User: Which surface of this Rhodobacterales AsnC family protein does the minibinder cover?

Target: MRATFVQLRCKPGQTYKVAEQIMLKELHSELYSTSGDWDLLIKLYIPEDQDIGKFINEMLVDVAGVERSLTTLTFKAF

Starting binder: GSLTVEIIEVSDKAKDVEIEPETKYYKLTFNLIQKLGVVAYEHEPEGDNLIVTFYKKDKNGNLVPILKIKIIPHN

Predicted structure:
Amino acid sequence: MRATFVQLRCKPGQTYKVAEQIMLKELHSELYSTSGDWDLLIKLYIPEDQDIGKFINEMLVDVAGVERSLTTLTFKAF
Amino acid sequence: GSLTVEIIEVSDKAKDVEIEPETKYYKLTFNLIQKLGVVAYEHEPEGDNLIVTFYKKDKNGNLVPILKIKIIPHN
Repeated sequence: MRATFVQLRCKPGQTYKVAEQIMLKELHSELYSTSGDWDLLIKLYIPEDQDIGKFINEMLVDVAGVERSLTTLTFKAF
Repeated sequence: GSLTVEIIEVSDKAKDVEIEPETKYYKLTFNLIQKLGVVAYEHEPEGDNLIVTFYKKDKNGNLVPILKIKIIPHN
């Protein structure tokens, strides 16, 4: 498994509602609210034989309140 | 049917990319990630459309956009 990070920008006032929806999917490894331009940080462990885009789509499908997402891929853990 | 893809912006690093038809946006994005060696991508809804920006790192480690597309769903 490789780590993948997703940051979400949420509609004003909706960060905790978005976080609840993410928690109910039970696909994340870690979930944090953060300062700065992004509102939530999600750490995922995605099986190497699985389509990353499909996994992230399943996590975010029907989640209301998300304005933008940024997915950061990783290649090597140290 | 296949998704319609509209190229919004393209850099020299991606200008020759061939975008294969797909029915699922995540297959389309995964193919582009592999073809272009993308390290990060961002998506933003625009009504029923999806705006996707693909990034690589420059030699200084900064994210630079190399391709921006609009994915338009079909019936």

Reply: The binder's second strand pairs with the target strand around Ser69 and Thr71, while its first helix rests against the target helix bearing Gly53, Lys54 and Asn57. All structures and binding effects here are predicted, not measured.

User: Binder His43, in the second strand, hydrogen-bonds to target Ser69, including backbone to backbone. What is predicted for His43 to Phe?

Reply: Decline. The variant cannot be placed reliably on the target, so contacts offer no explanation. A nonpolar ring may suit this spot poorly.

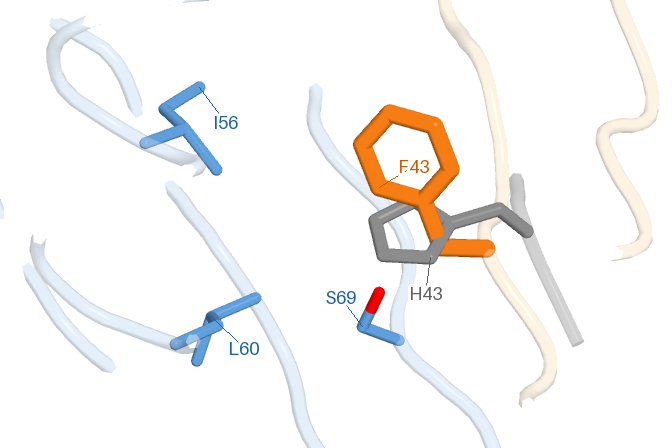
His43 to Phe near target Ile56, Leu60 and Ser69, with the old side chain gray, the new one orange and target residues blue. These views use one predicted model apiece and draw its polar contacts as dashes; the description keeps to bonds found in a majority of the models.

User: Neighboring Glu42 forms a salt bridge with target Arg68 and touches Leu70. Should Glu42 to Ser bind worse than the starting design?

Reply: No, about the same is predicted. Serine keeps the Leu70 contact, and binder Tyr55 gains a hydrogen bond to Arg68, perhaps offsetting the lost bridge. Glu42 stays.

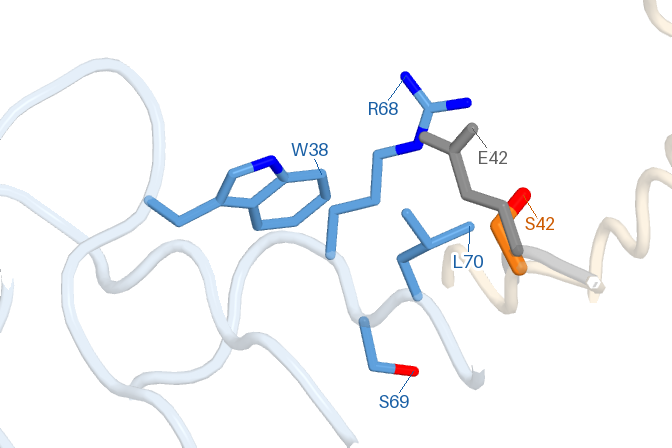
Glu42 to Ser near target Trp38, Arg68 and Leu70.

User: Returning to His43 and its bonds with target Ser69, might His43 to Gln bind more poorly?

Reply: No, it is predicted to bind far better and becomes the working design. The backbone bond remains, the other Ser69 bond goes, and binder Glu42 now leans against Arg68. Those contacts hardly explain the gain, but a flexible polar chain may fit better than a ring.

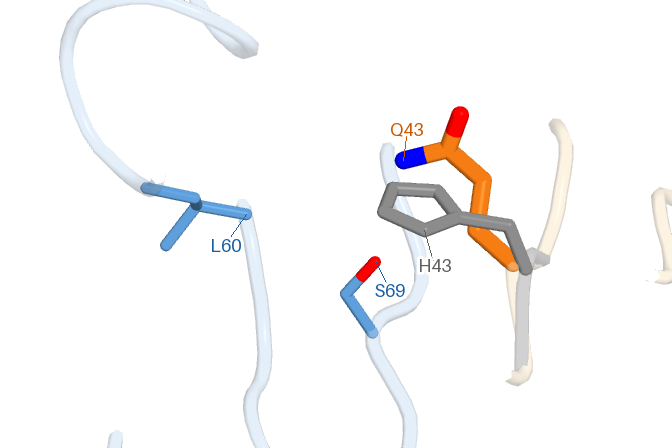
His43 to Gln near target Leu60 and Ser69.

User: Binder Glu42 and Glu44 both lie against target Arg68 and form salt bridges with it. Would changing both to Tyr hurt the grip?

Reply: Yes, predicted binding weakens greatly. Both tyrosines touch Arg68, and Tyr42 also hydrogen-bonds to it and reaches Trp38 and Leu70, but the salt bridges vanish. Lost charge pairing or added bulk could be responsible, and neither change can be blamed alone.

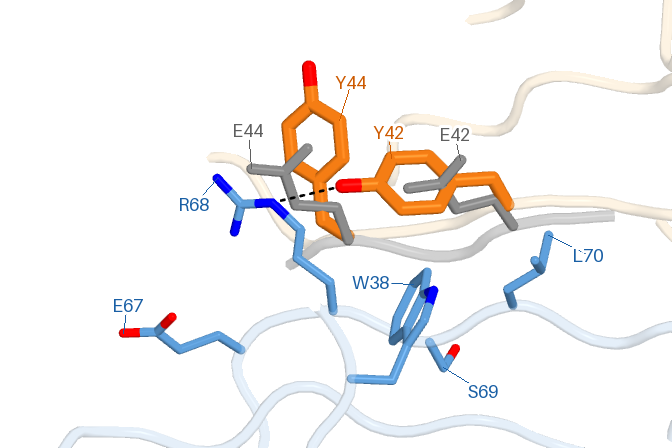
Glu42 to Tyr and Glu44 to Tyr near target Trp38, Arg68 and Leu70.

User: Glu42 pairs with target Arg68, and Tyr55, in the binder's third strand, grazes Leu70. Can Glu42 to Leu with Tyr55 to Arg out-bind the working design?

Reply: No, it is predicted to fall short. Leu42 touches Trp38, Arg68 and Leu70, Arg55 still only grazes Leu70, and binder Gln43 gains a Ser69 hydrogen bond. Together the changes remove an acid and add a base, which may be unwelcome near Arg68.

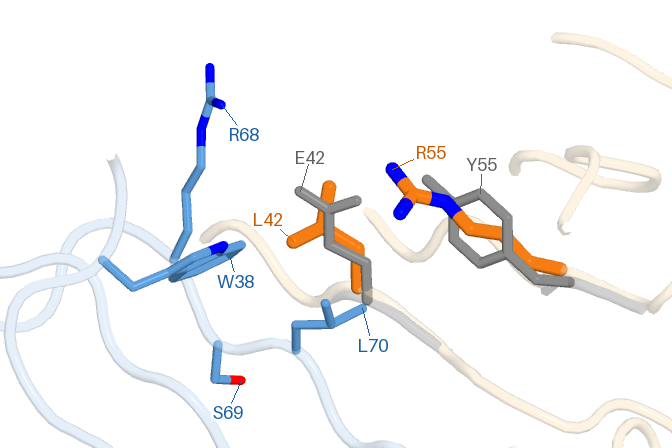
Glu42 to Leu and Tyr55 to Arg near target Trp38, Arg68 and Leu70.

User: Binder Gln43 pairs through its backbone with target Ser69. What effect is predicted for Gln43 to Glu?

Reply: None. The backbone bond persists, and the similar shapes suggest that fit matters more than charge here. Gln43 stays.

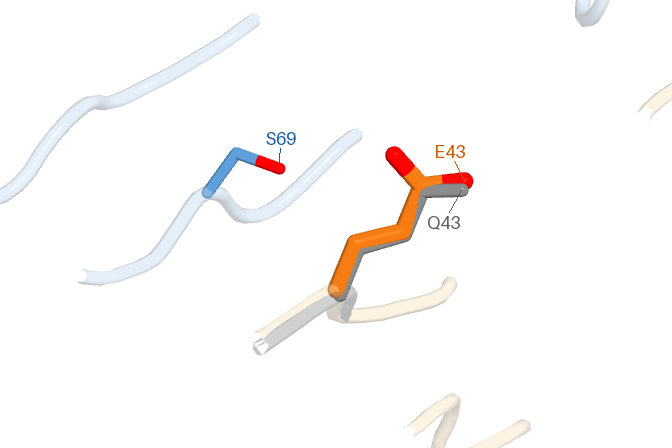
Gln43 to Glu beside target Ser69.

User: Should Glu42 to Phe, replacing that partner of target Arg68, bind worse than the working design?

Reply: Yes, far worse by prediction, and no dependable binding arrangement emerges. Since serine is tolerated earlier, a bulky ring seems a likelier problem than the missing charge alone.

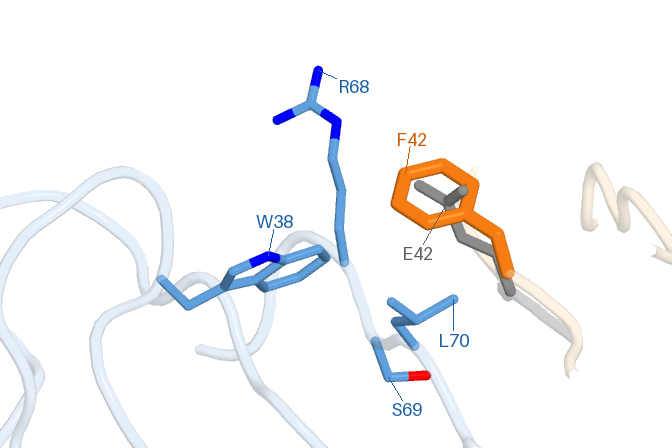
Glu42 to Phe near target Trp38, Arg68 and Leu70.

User: Val39, in the same binder strand, pairs with the backbone of target Leu73 and touches Phe75. Might Val39 to Ser bind more poorly?

Reply: No, similar binding is expected. Serine keeps the backbone bond and loses Phe75, suggesting that this nonpolar contact adds little. Val39 stays.

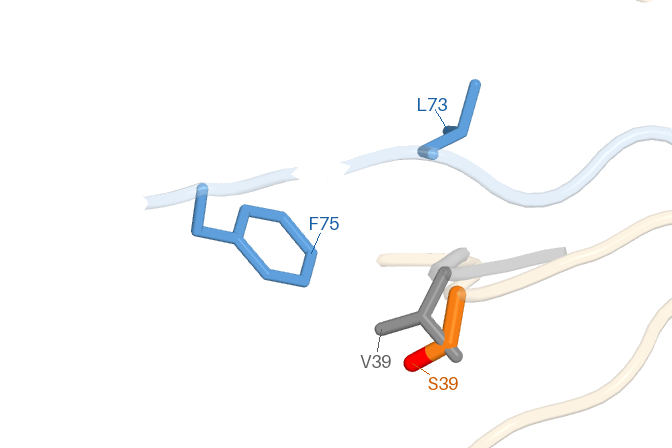
Val39 to Ser near target Leu73 and Phe75.

User: Phe30, in the binder's first helix, rests against target Asp51. Would Phe30 to Asp hurt the grip?

Reply: No, predicted binding improves greatly, and the working design adopts it. Asp30 touches Asp51 and Gly53 and hydrogen-bonds to the backbone of Ile52, Gly53 and Lys54. The start of a helix exposes backbone NH groups that a carboxylate can cap, which probably outweighs repulsion from nearby Asp51.

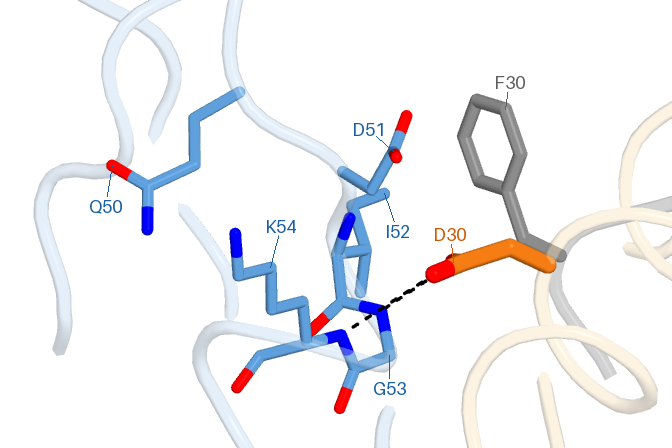
Phe30 to Asp near target Asp51, Ile52, Gly53 and Lys54.

User: Tyr26, on the same binder helix, covers target Gly53, Lys54 and Asn57. Can Tyr26 to Lys out-bind the working design?

Reply: No, it is predicted to fall far short. Lys26 touches Asp51 instead, and binder Ile33 meets Leu73. Binder Tyr25 loses its Asn57 hydrogen bond, and Asp30 loses its hold on Gly53. The ring probably helps seat the two helices together.

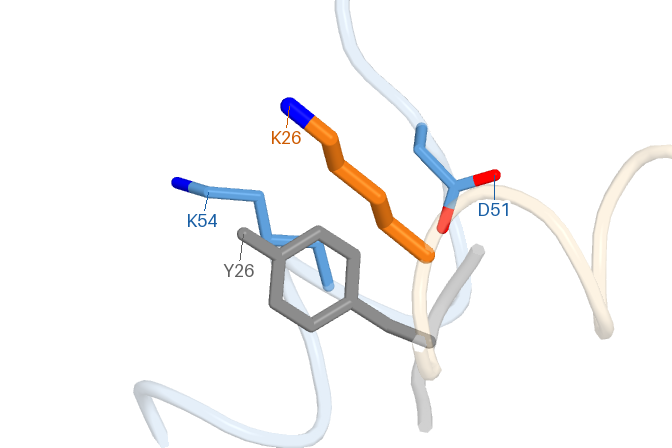
Tyr26 to Lys near target Asp51 and Lys54, with the old binder laid onto the new pose.

User: Binder Thr29, in the helix, has no lasting target contact, while Pro45, in the second strand, skims target Val66 and Glu67. What is predicted for Thr29 to Ile with Pro45 to Trp?

Reply: Improvement. Both join the working design. Ile29 remains out of steady contact, while Trp45 lies against Leu60 and the stretch from Val66 to Ser69, bonding backbone to backbone with Glu67. Binder Gln43 gains a Ser69 hydrogen bond, and Glu42 nestles less against Arg68. Tryptophan offers a broad surface and the backbone NH that proline lacks, a plausible explanation, though neither change is tested alone.

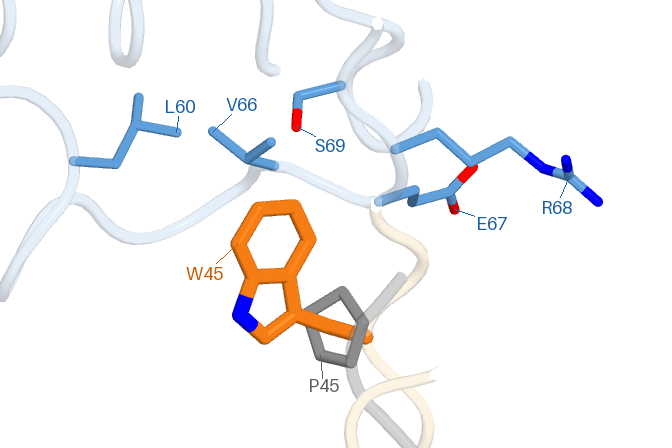
Pro45 to Trp near target Leu60, Val66, Glu67, Arg68 and Ser69.

User: Binder Tyr41 lies against target Thr71 and pairs with its backbone. Should Tyr41 to Lys bind worse than the working design?

Reply: Yes, the prediction is far worse. Lysine keeps those contacts and adds a Thr71 hydrogen bond, and binder Glu42 leans on Arg68 again. However, Asp30 loses its bond to target Ile52, Gln43 loses a Ser69 bond, and Trp45 leaves Leu60. The ring may brace the wider interface.

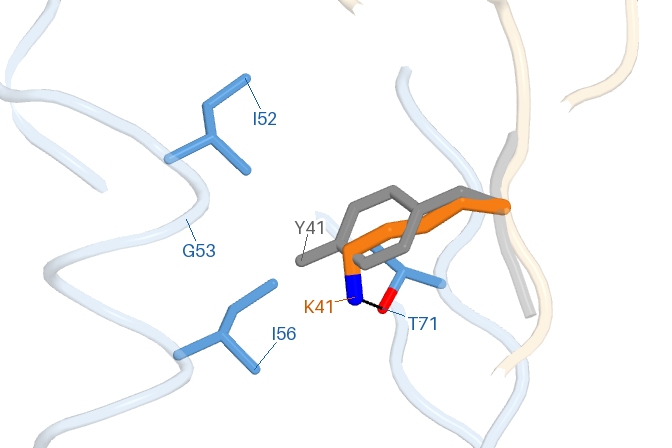
Tyr41 to Lys near target Ile52, Gly53, Ile56 and Thr71.

User: Lys13, in a binder loop, has no steady target contact. Might Lys13 to Glu bind more poorly?

Reply: No, binding is expected to be similar. Glutamate makes no lasting contact either, which probably explains why reversing the charge does little. Lys13 stays.

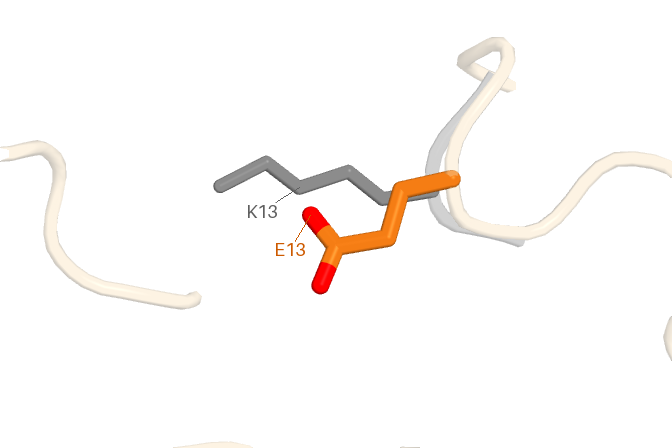
Lys13 to Glu, with no target residue close enough to draw.

User: Binder Asn49, in the third strand, and His74, in a loop, also lack steady contacts. Would Asn49 to Asp with His74 to Asn hurt the grip?

Reply: No, predicted binding holds steady, presumably because neither replacement engages the target. Neither is kept.

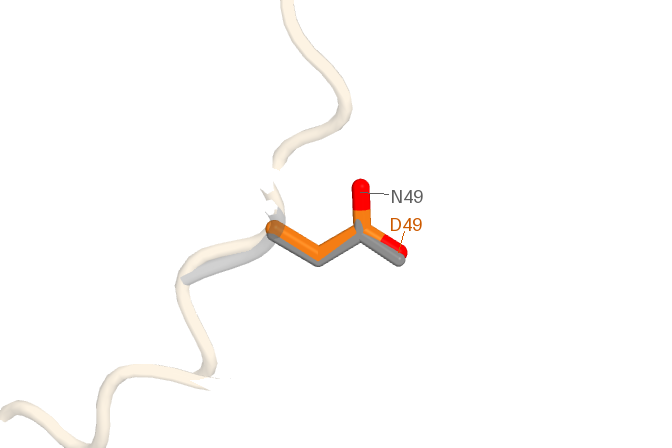
Asn49 to Asp, with no target residue close enough to draw.

User: Tyr26 covers target Gly53, Lys54 and Asn57, and Glu44 pairs with Arg68. Can Tyr26 to Phe with Glu44 to Asp out-bind the working design?

Reply: No, a tie is predicted, so neither is adopted. Both keep their contacts, and binder Glu42 settles against Arg68. Retaining a ring and an acid seems sufficient, without the hydroxyl or the longer chain.

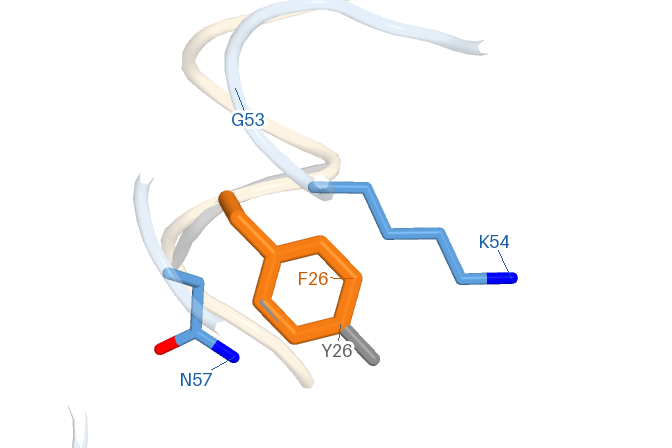
Tyr26 to Phe near target Gly53, Lys54 and Asn57.

User: Binder Lys27, in the helix, has no persistent target contact, like Asn49. What effect is predicted for Lys27 to Asp with Asn49 to Asp?

Reply: None. Neither aspartate holds on to the target, so the added negative charge probably has little to act on. The working design stands.

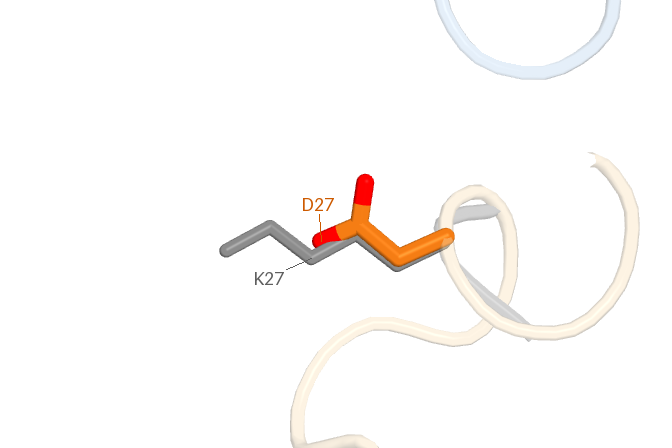
Lys27 to Asp, with no target residue close enough to draw.

User: Which design comes out best overall?

Reply: The one carrying His43 to Gln, Phe30 to Asp, Thr29 to Ile and Pro45 to Trp. It is predicted to bind far better than the start, with a confidently modelled interface.

Final binder: GSLTVEIIEVSDKAKDVEIEPETKYYKLIDNLIQKLGVVAYEQEWEGDNLIVTFYKKDKNGNLVPILKIKIIPHN

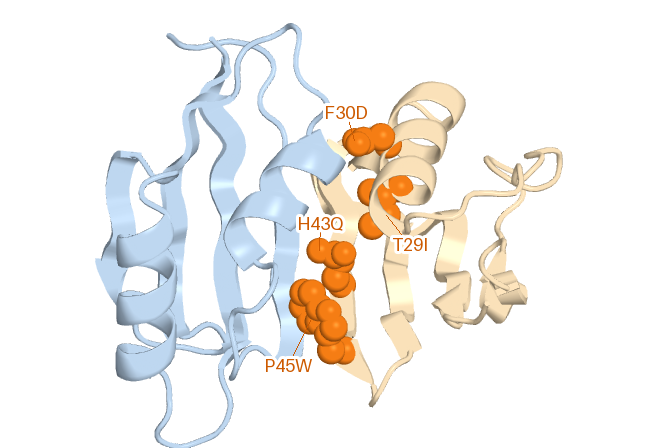
The whole final complex, with the target pale blue, the binder pale orange and side chains that differ from the start as orange spheres.

User: What does this target want from a binder?

Reply: The predictions favor a strand whose positions 39, 41, 43 and 45 pair with the backbone of target Leu73, Thr71, Ser69 and Glu67. Along it, they favor tyrosine at 41, glutamine or glutamate at 43, and acids at 42 and 44 facing Arg68, although serine is tolerated at 42 and 39. Tryptophan at 45 is favored in combination with isoleucine at 29.

On the binder helix, they favor aspartate at 30 capping the target helix and an aromatic ring at 26 over Gly53, Lys54 and Asn57. Tyr25 also bonds to Asn57 but is never varied. They disfavor lysine at 26 or 41, bulky rings at 42, and rings at 43, while the changes tried at 13, 27, 49 and 74 make little predicted difference.